# Side-chain swaps in a minibinder against phosphoglycolate phosphatase

Target, phosphoglycolate phosphatase from Tissierellia: MKKYKNLIFDCDGTLLDSNEATVGAFDAFARLMINRGLTEKETDDIFHASSEQSVINLGIPTTTANMLKLQELFDANSGSIKFFDGVEDVLAILKDKNINMGVATNRSEGETLIAMNANGIGKYIDKFTCRDYGENPKPSGDMLKYYLKKHNLKKDETLMLGNAIADHLAAIDAGIDYAYCMWGTKLKHDAEAIEIEKPEEILNLV

Starting minibinder, 79 residues: MVELTPEEVEVLARGRRYQRLYAKKFKKRNSSSIETLEAVLAEVDEAIETSDEAEDYKEYRKYLKVLIEIKKRAERQAQ

Folding the sequences together gives this model.
């Protein structure tokens, strides 16, 4: 099995169990704007698209007012967002092994700083890239290309870990391998990626 | 990792809506560099003087100032 020196993690849906809050906010938004909740497909699609694209997919105009309302609903549906079970223990082990770790997220830089400081990621991982690093967010590889260059990392030693198709496509565009983390999603998976069912399986890849 | 004060966390959290509202209007490639953010801040300051949206621009300015200070502090700590 190939071993990696550098791990790049998606944040929401991979490290942080933010899925319920995200679905809750979009479901409330749909009920407000189109008088129905999300379908199963719409729920699954949220984790493959930006917030703006998800609003477009619901057939709702991305006006300033609509996007501010959605943000308000995120705030109302955010509780204490925590690591998925088992993730923090794995990060601690990886840090003790001096594995190079970073975060790559479609969050803005301000939102990423909150995740690093308030949600506890920064106890283990001190490097990140986000939607503001590069021209386009995931599924574009821009933020990953920036990260690899900034930290002078070899592509063939670097693994992207995520739970959404956007993470996979971003890794392809950046020329690095991808591992599909199944603990945070019920999405149908393509067999073309490294598949990991539990966080402790990451330890087999380093 | 740079630590954030509770006030900084609150400003960044409140500022999410203004970032979403105005990031496209003041679009800059690689907008996370301190130099680029300071250029955006100067454009926002100018817009405050001439716009009907001055109060919303002031909130975005507050977000930008906090973000820039955090990034400067992080760079000092990395040296």
């Amino acid at each position: 099995m190939k071993k990696y020196k550098n791990l790049i993690f998606d944040c929401d849906g991979t490290l942080l169990d933010s899925n319920e809050a995200t679905v809750g906010a979009f479901d409330a938004f749909a009920r407000l704007m189109i008088n129905r909740g999300l379908t199963e497909k719409e729920t699954d699609d949220i984790f493959h698209a930006s917030s703006e694209q998800s609003v477009i997919n619901l057939g709702i105009p991305t006006t300033t007012a609509n996007m501010l309302k959605l943000q308000e609903l995120f705030d109302a549906n955010s509780g204490s967002i925590k690591f998925f079970d088992g993730v923090e223990d794995v990060l601690a082990i990886l840090k003790d092994k001096n594995i190079n770790m970073g975060v790559a997220t479609n969050r803005s830089e301000g939102e990423t700083l909150i995740a690093m400081n308030a949600n506890g990621i920064g106890k283990y991982i001190d490097k990140f890239t986000c939607r503001d690093y590069g021209e386009n967010p995931k599924p574009s590889g821009d933020m990953l290309k920036y990260y690899l260059k900034k930290h002078n990392l070899k592509k063939d030693e670097t693994l992207m870990l995520g739970n959404a198709i956007a993470d996979h496509l971003a890794a392809i565009d950046a020329g690095i391998d991808y591992a599909y983390c199944m603990w945070g999603t019920k999405l149908k998976h393509d067999a073309e990626a490294i598949e990991i069912e539990k966080p402790e399986e990451i330890l087999n890849l380093v | 990792m740079v630590e954030l004060t509770p006030e900084e966390v609150e400003v960044l959290a409140r500022g999410r809506r203004y970032q979403r509202l105005y990031a496209k209007k003041f679009k800059k490639r690689n907008s996370s560099s301190i130099e680029t953010l300071e250029a955006v801040l100067a454009e926002v300051d100018e817009a405050i003087e001439t716009s009907d949206e001055a109060e919303d621009y002031k909130e975005y300015r507050k977000y930008l100032k906090v973000l820039i200070e955090i990034k400067k502090r992080a760079e000092r700590q990395a040296q």

The site centres on the target helix that carries Glu109, Gly110, Leu113, Ile114 and Asn117. The binder meets it with its N-terminal loop, with Leu12 of helix 1, and with Tyr63, Leu67, Ile70 and Lys71 of helix 3. Arginines on binder helix 1 reach a second target helix at Leu68, Gln71 and Asp75, while binder Ser32 lies against Tyr133 in a target loop. All structures and outcomes here are computed, and none has been tested by experiment.

## 1. What does Leu12→Lys do in binder helix 1?

Computed binding goes down sharply. Leu12 rests against target Gly110 and Ile114, whereas the lysine variant cannot be placed reliably, so its contacts are unknown. A likely cause is the cost of burying a charge on this nonpolar patch. The starting sequence remains the working design, the one on which the next swap is made.

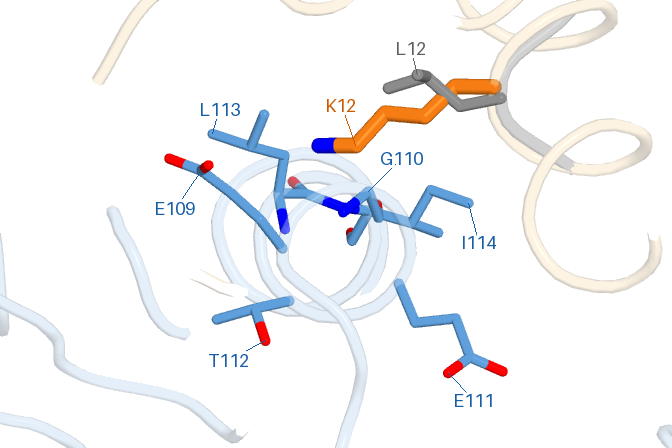
Leu12→Lys laid onto the earlier pose near target Gly110, Leu113 and Ile114, with the old side chain gray, the new one orange and target residues blue. The close-ups each come from a single predicted structure, whose polar contacts are dashed; the text goes by what most predictions agree on, which may be fewer bonds.

## 2. How does Leu4→Phe fare in the N-terminal loop?

This design is a far poorer predicted binder and is set aside. Binder Leu4 touches target Leu113 and Asn117, and its backbone hydrogen-bonds to Asn117. With phenylalanine, no dependable arrangement of the complex emerges. Both side chains are hydrophobic, which suggests that the ring is too large or the wrong shape.

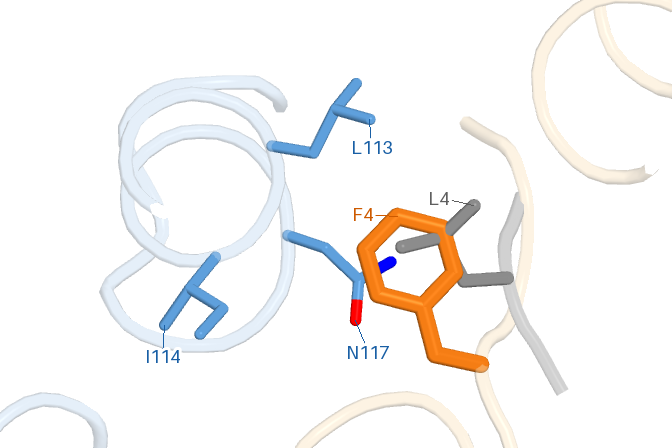
Leu4→Phe beside target Leu113, Ile114 and Asn117.

## 3. What about Leu12→Ile?

Computed binding is about the same, and the working design keeps leucine. Isoleucine covers the same target residues, Gly110 and Ile114, although some contacts shift elsewhere. Set beside the lysine result, this suggests that nonpolar character matters more here than where the side chain branches.

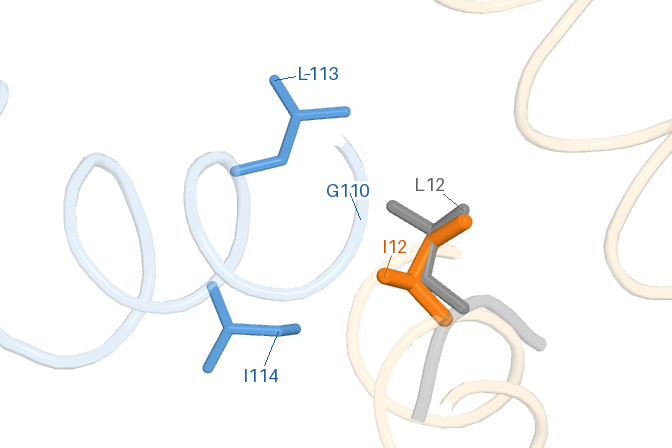
Leu12→Ile beside target Gly110, Leu113 and Ile114.

## 4. What follows from Ile70→Val in binder helix 3?

The calculation has no clear preference, so Ile70 stays. Valine is one carbon smaller but still reaches target Leu113, which may be all this position requires. Elsewhere, binder Arg17 gains a salt bridge to target Glu72, and binder Ser32 loses its hydrogen bond to Glu109.

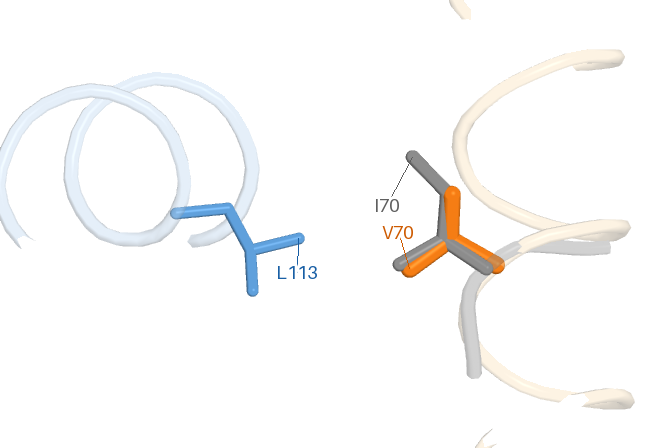
Ile70→Val next to target Leu113.

## 5. How does Arg16→Ser in helix 1 compare?

The design is predicted to bind much more tightly. Arg16 lies against target Gln71 and Glu111 and forms a salt bridge with Asp75, while serine keeps only the Glu111 contact. Its neighbours gain, however: binder Arg17 now meets Gln71, and binder Gln19 touches and hydrogen-bonds to target Asp132.

The smaller residue may let helix 1 settle more comfortably, outweighing the lost salt bridge. Ser16 enters the working design.

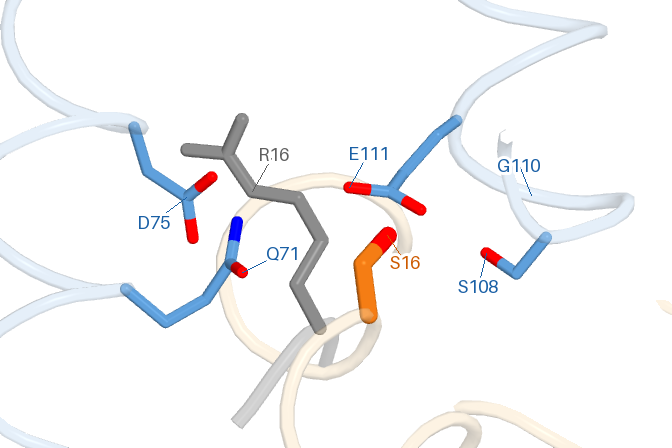
Arg16→Ser among target Gln71, Asp75, Ser108 and Glu111.

## 6. What does Ser32→Asp do in the loop after helix 1?

Computed binding goes up, and Asp32 is carried forward. Serine hydrogen-bonds to target Glu109 and leans on Tyr133. Aspartate gives up that bond but stays against Tyr133, hydrogen-bonds to target Tyr146 through both backbone and side chain, and forms a salt bridge with target Lys150. A carboxylate suits a hydroxyl donor and a positive amine, which plausibly explains the gain.

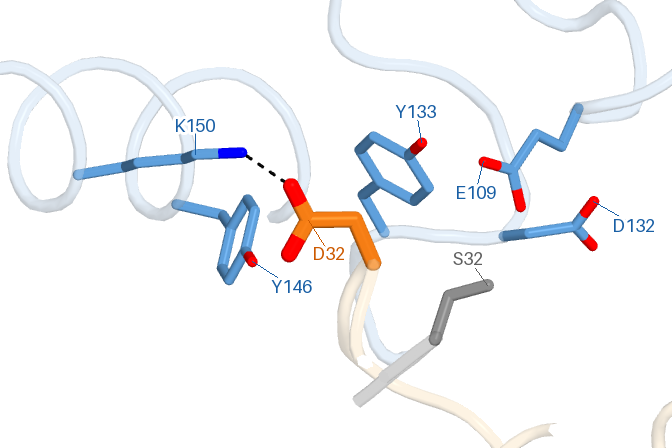
Ser32→Asp with target Glu109, Tyr133, Tyr146 and Lys150.

## 7. What happens with Glu3→Arg and Val9→Ile together?

Predicted binding holds level, and neither swap is kept. Binder position 3, in the N-terminal loop, only grazes target Asn117 with either charge. In helix 1, Val9 sits against target Ile114, while isoleucine merely brushes Ile114 and Ala118. Neither new side chain makes a substantial contact.

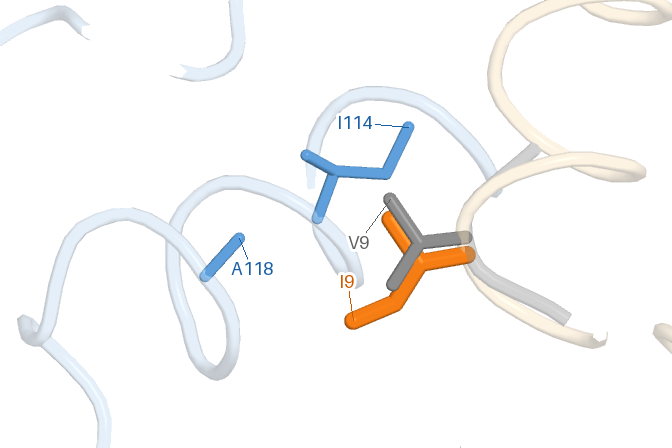
Val9→Ile near target Ile114 and Ala118.

## 8. How do Arg17→Val and Ser31→Thr fare as a pair?

They give a better predicted binder, and both join the working design. In helix 1, Arg17 contacts target Leu68, Gln71 and Glu72. Valine trades Glu72 for Met67, a fitting partner for a compact hydrophobic group. In the binder loop, Ser31 touches target Tyr146, whereas threonine hydrogen-bonds to the backbone of target Asp132 through its own backbone and its hydroxyl.

Binder Arg14 and Tyr18 also gain contacts with target Leu68 and Thr64, respectively, and Ser16 hydrogen-bonds to target Ser108. Either swap, or both, could account for the improvement.

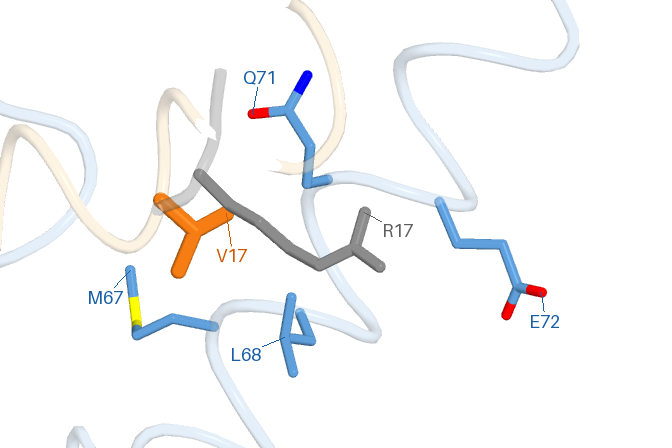
Arg17→Val beside target Met67, Leu68, Gln71 and Glu72.

## 9. What comes of Leu4→Ser with Asp32→Tyr?

The pair is predicted to impair binding severely and is dropped. Ser4 loses leucine's hold on target Leu113 and scarcely reaches Asn117, and the backbone hydrogen bonds from binder positions 2 and 4 to Asn117 disappear. Tyr32 rests on target Asp132, without aspartate's bonds to Tyr133, Tyr146 and Lys150. Two anchoring regions change at once, so the loss cannot be assigned to one.

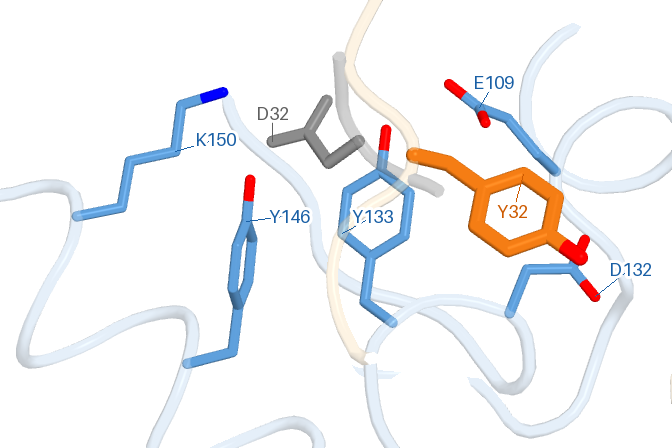
Asp32→Tyr among target Asp132, Tyr133, Tyr146 and Lys150.

## 10. What is the effect of Arg14→Glu with Lys71→Tyr?

Computed binding goes down steeply, leaving the working design unchanged. In helix 1, Glu14 retains little of arginine's contact with target Leu68. In helix 3, Tyr71 touches and hydrogen-bonds to target Glu109, but lacks lysine's salt bridge to it and hydrogen bond to Tyr133. Binder Thr31 also loses its bonds to Asp132.

Both swaps make the binder more negative at a site with several acidic residues. That may contribute, though their separate effects are unknown.

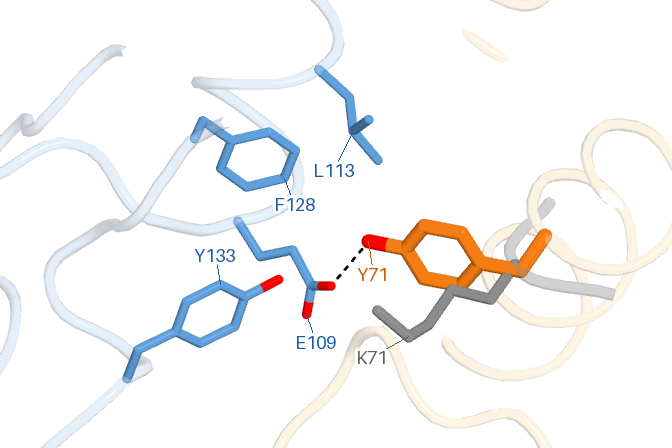
Lys71→Tyr near target Glu109, Leu113, Phe128 and Tyr133.

## 11. How does Arg14→Lys compare?

This design is an equally good predicted binder, or nearly so, and Arg14 stays. Lysine lies against target Leu68 as arginine does. Both offer a long aliphatic stem with a positive tip, which probably makes them interchangeable here.

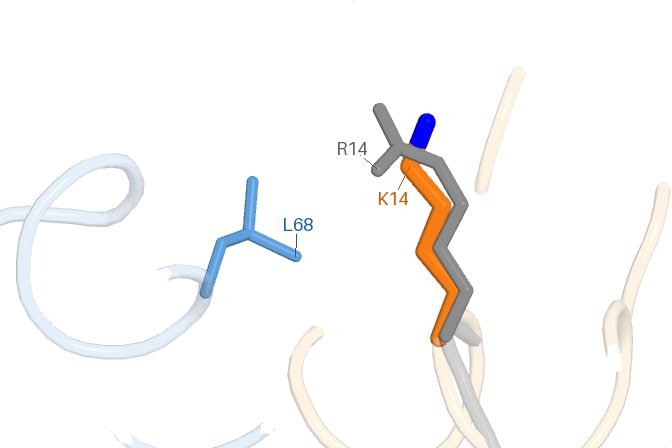
Arg14→Lys next to target Leu68.

## 12. What do Asn30→Gly and Asp32→Leu do to the design?

It is predicted to bind more weakly, so neither loop swap is adopted. Asn30 touches target Tyr133 and Tyr146 and hydrogen-bonds to the Tyr133 backbone, while glycine makes only a backbone bond to Gly134. Leu32 lies against target Glu109, Asp132 and Tyr133, but its side chain cannot form aspartate's hydrogen bonds or salt bridge. Binder Thr31's bonds to Asp132 go too. The loop's polar network seems to matter, though either swap could be responsible.

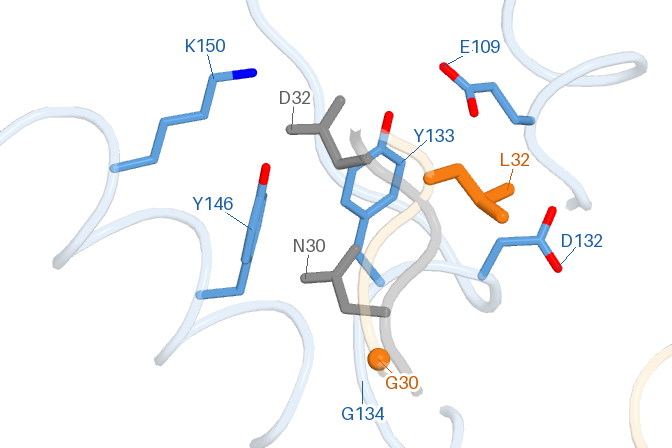
Asp32→Leu and Asn30→Gly with target Asp132, Tyr133, Gly134, Tyr146 and Lys150.

## 13. What happens with Leu21→Met in helix 1?

Computed binding hardly moves, and Leu21 is retained. Leucine only skims target Thr64, while the longer methionine makes fuller contact. Binder Arg29 also gains a salt bridge to target Glu135. The contacts do not explain why these additions bring no benefit.

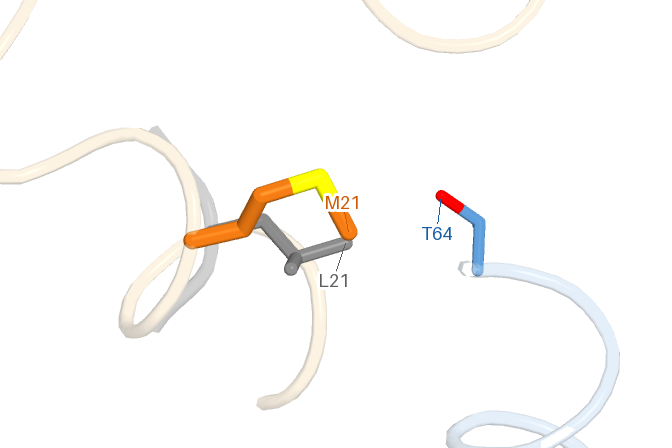
Leu21→Met next to target Thr64.

## 14. How does Asp32→Leu fare alongside Asp56→Thr?

The calculation disfavors this design, and it is set aside. Leu32 again touches target Glu109, Asp132 and Tyr133 while forfeiting the bonds to Tyr133, Tyr146 and Lys150. In helix 3, Asp56 has only a glancing contact with target Thr64, and threonine has no lasting one. Some helix 1 contacts are lost as well.

Both designs containing Leu32 fall behind, which points to that swap, although it is never tested alone. Removing the like-charge pairing of binder Asp32 and target Glu109 apparently does not compensate.

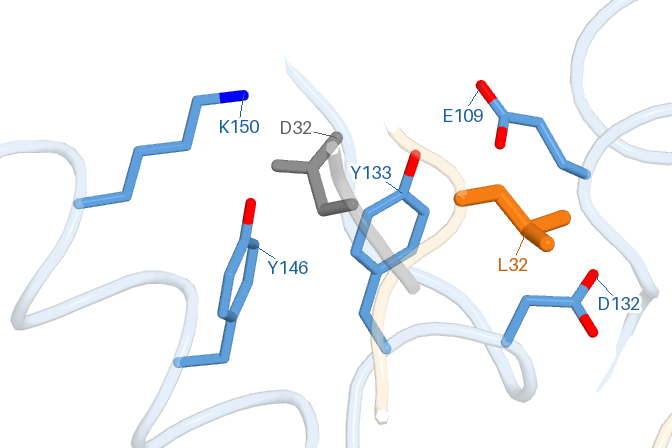
Asp32→Leu among target Glu109, Asp132, Tyr133, Tyr146 and Lys150.

## 15. What does Glu69→Lys do in helix 3?

Predicted binding is essentially unchanged, and the swap is not kept. Neither side chain stays in contact with the target, which probably explains why reversing the charge is tolerated.

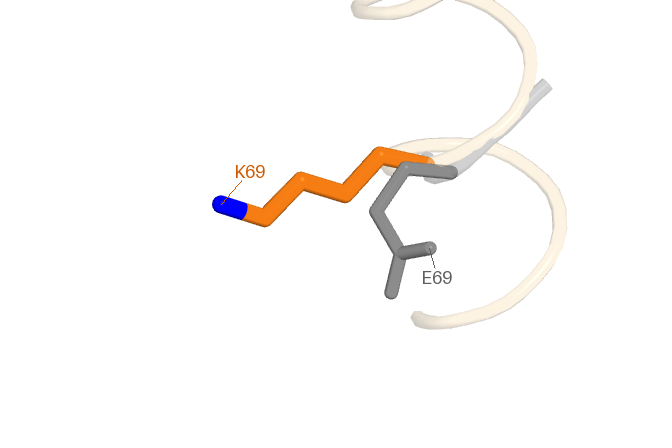
Glu69→Lys, with no target residue close enough to be drawn.

## Which design ranks highest, and what does this target want?

Design 8 is the best overall and a far better predicted binder than the start. It carries Arg16→Ser, Arg17→Val, Ser31→Thr and Ser32→Asp.

Its sequence: MVELTPEEVEVLARGSVYQRLYAKKFKKRNTDSIETLEAVLAEVDEAIETSDEAEDYKEYRKYLKVLIEIKKRAERQAQ

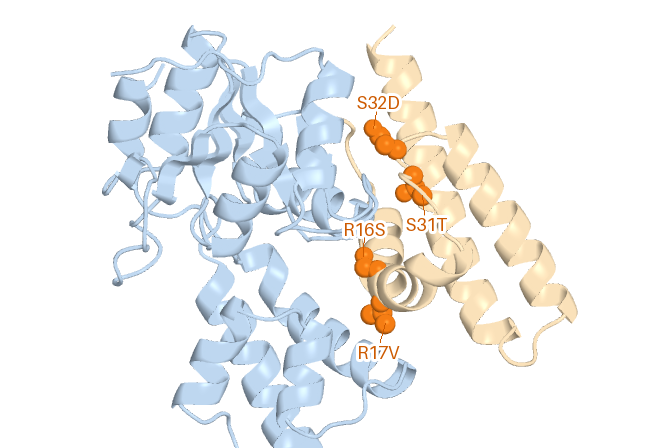
The final complex, with the target pale blue, the binder pale orange and the side chains that differ from the start as orange spheres.

On the target helix from Gly110 to Asn117, the predictions favor aliphatic binder side chains: leucine at position 4, leucine or isoleucine at 12, and isoleucine or valine at 70. Further along helix 1, they strongly prefer a small serine to arginine at 16. Valine at 17, facing target Met67 and Leu68, is favored jointly with threonine at 31, which bonds to the target's Asp132 backbone.

The polar part of the site appears to want matching charges and hydrogen bonds. The leading design places Asp32 against target Tyr146 and Lys150, Asn30 against Tyr133, and Lys71 against Glu109.

The predictions argue most directly against lysine at 12 and phenylalanine at 4. On evidence from paired swaps only, they also discourage serine at 4, leucine or tyrosine at 32, glycine at 30, glutamate at 14 and tyrosine at 71. The swaps tried at positions 3, 9, 21 and 69 make little computed difference.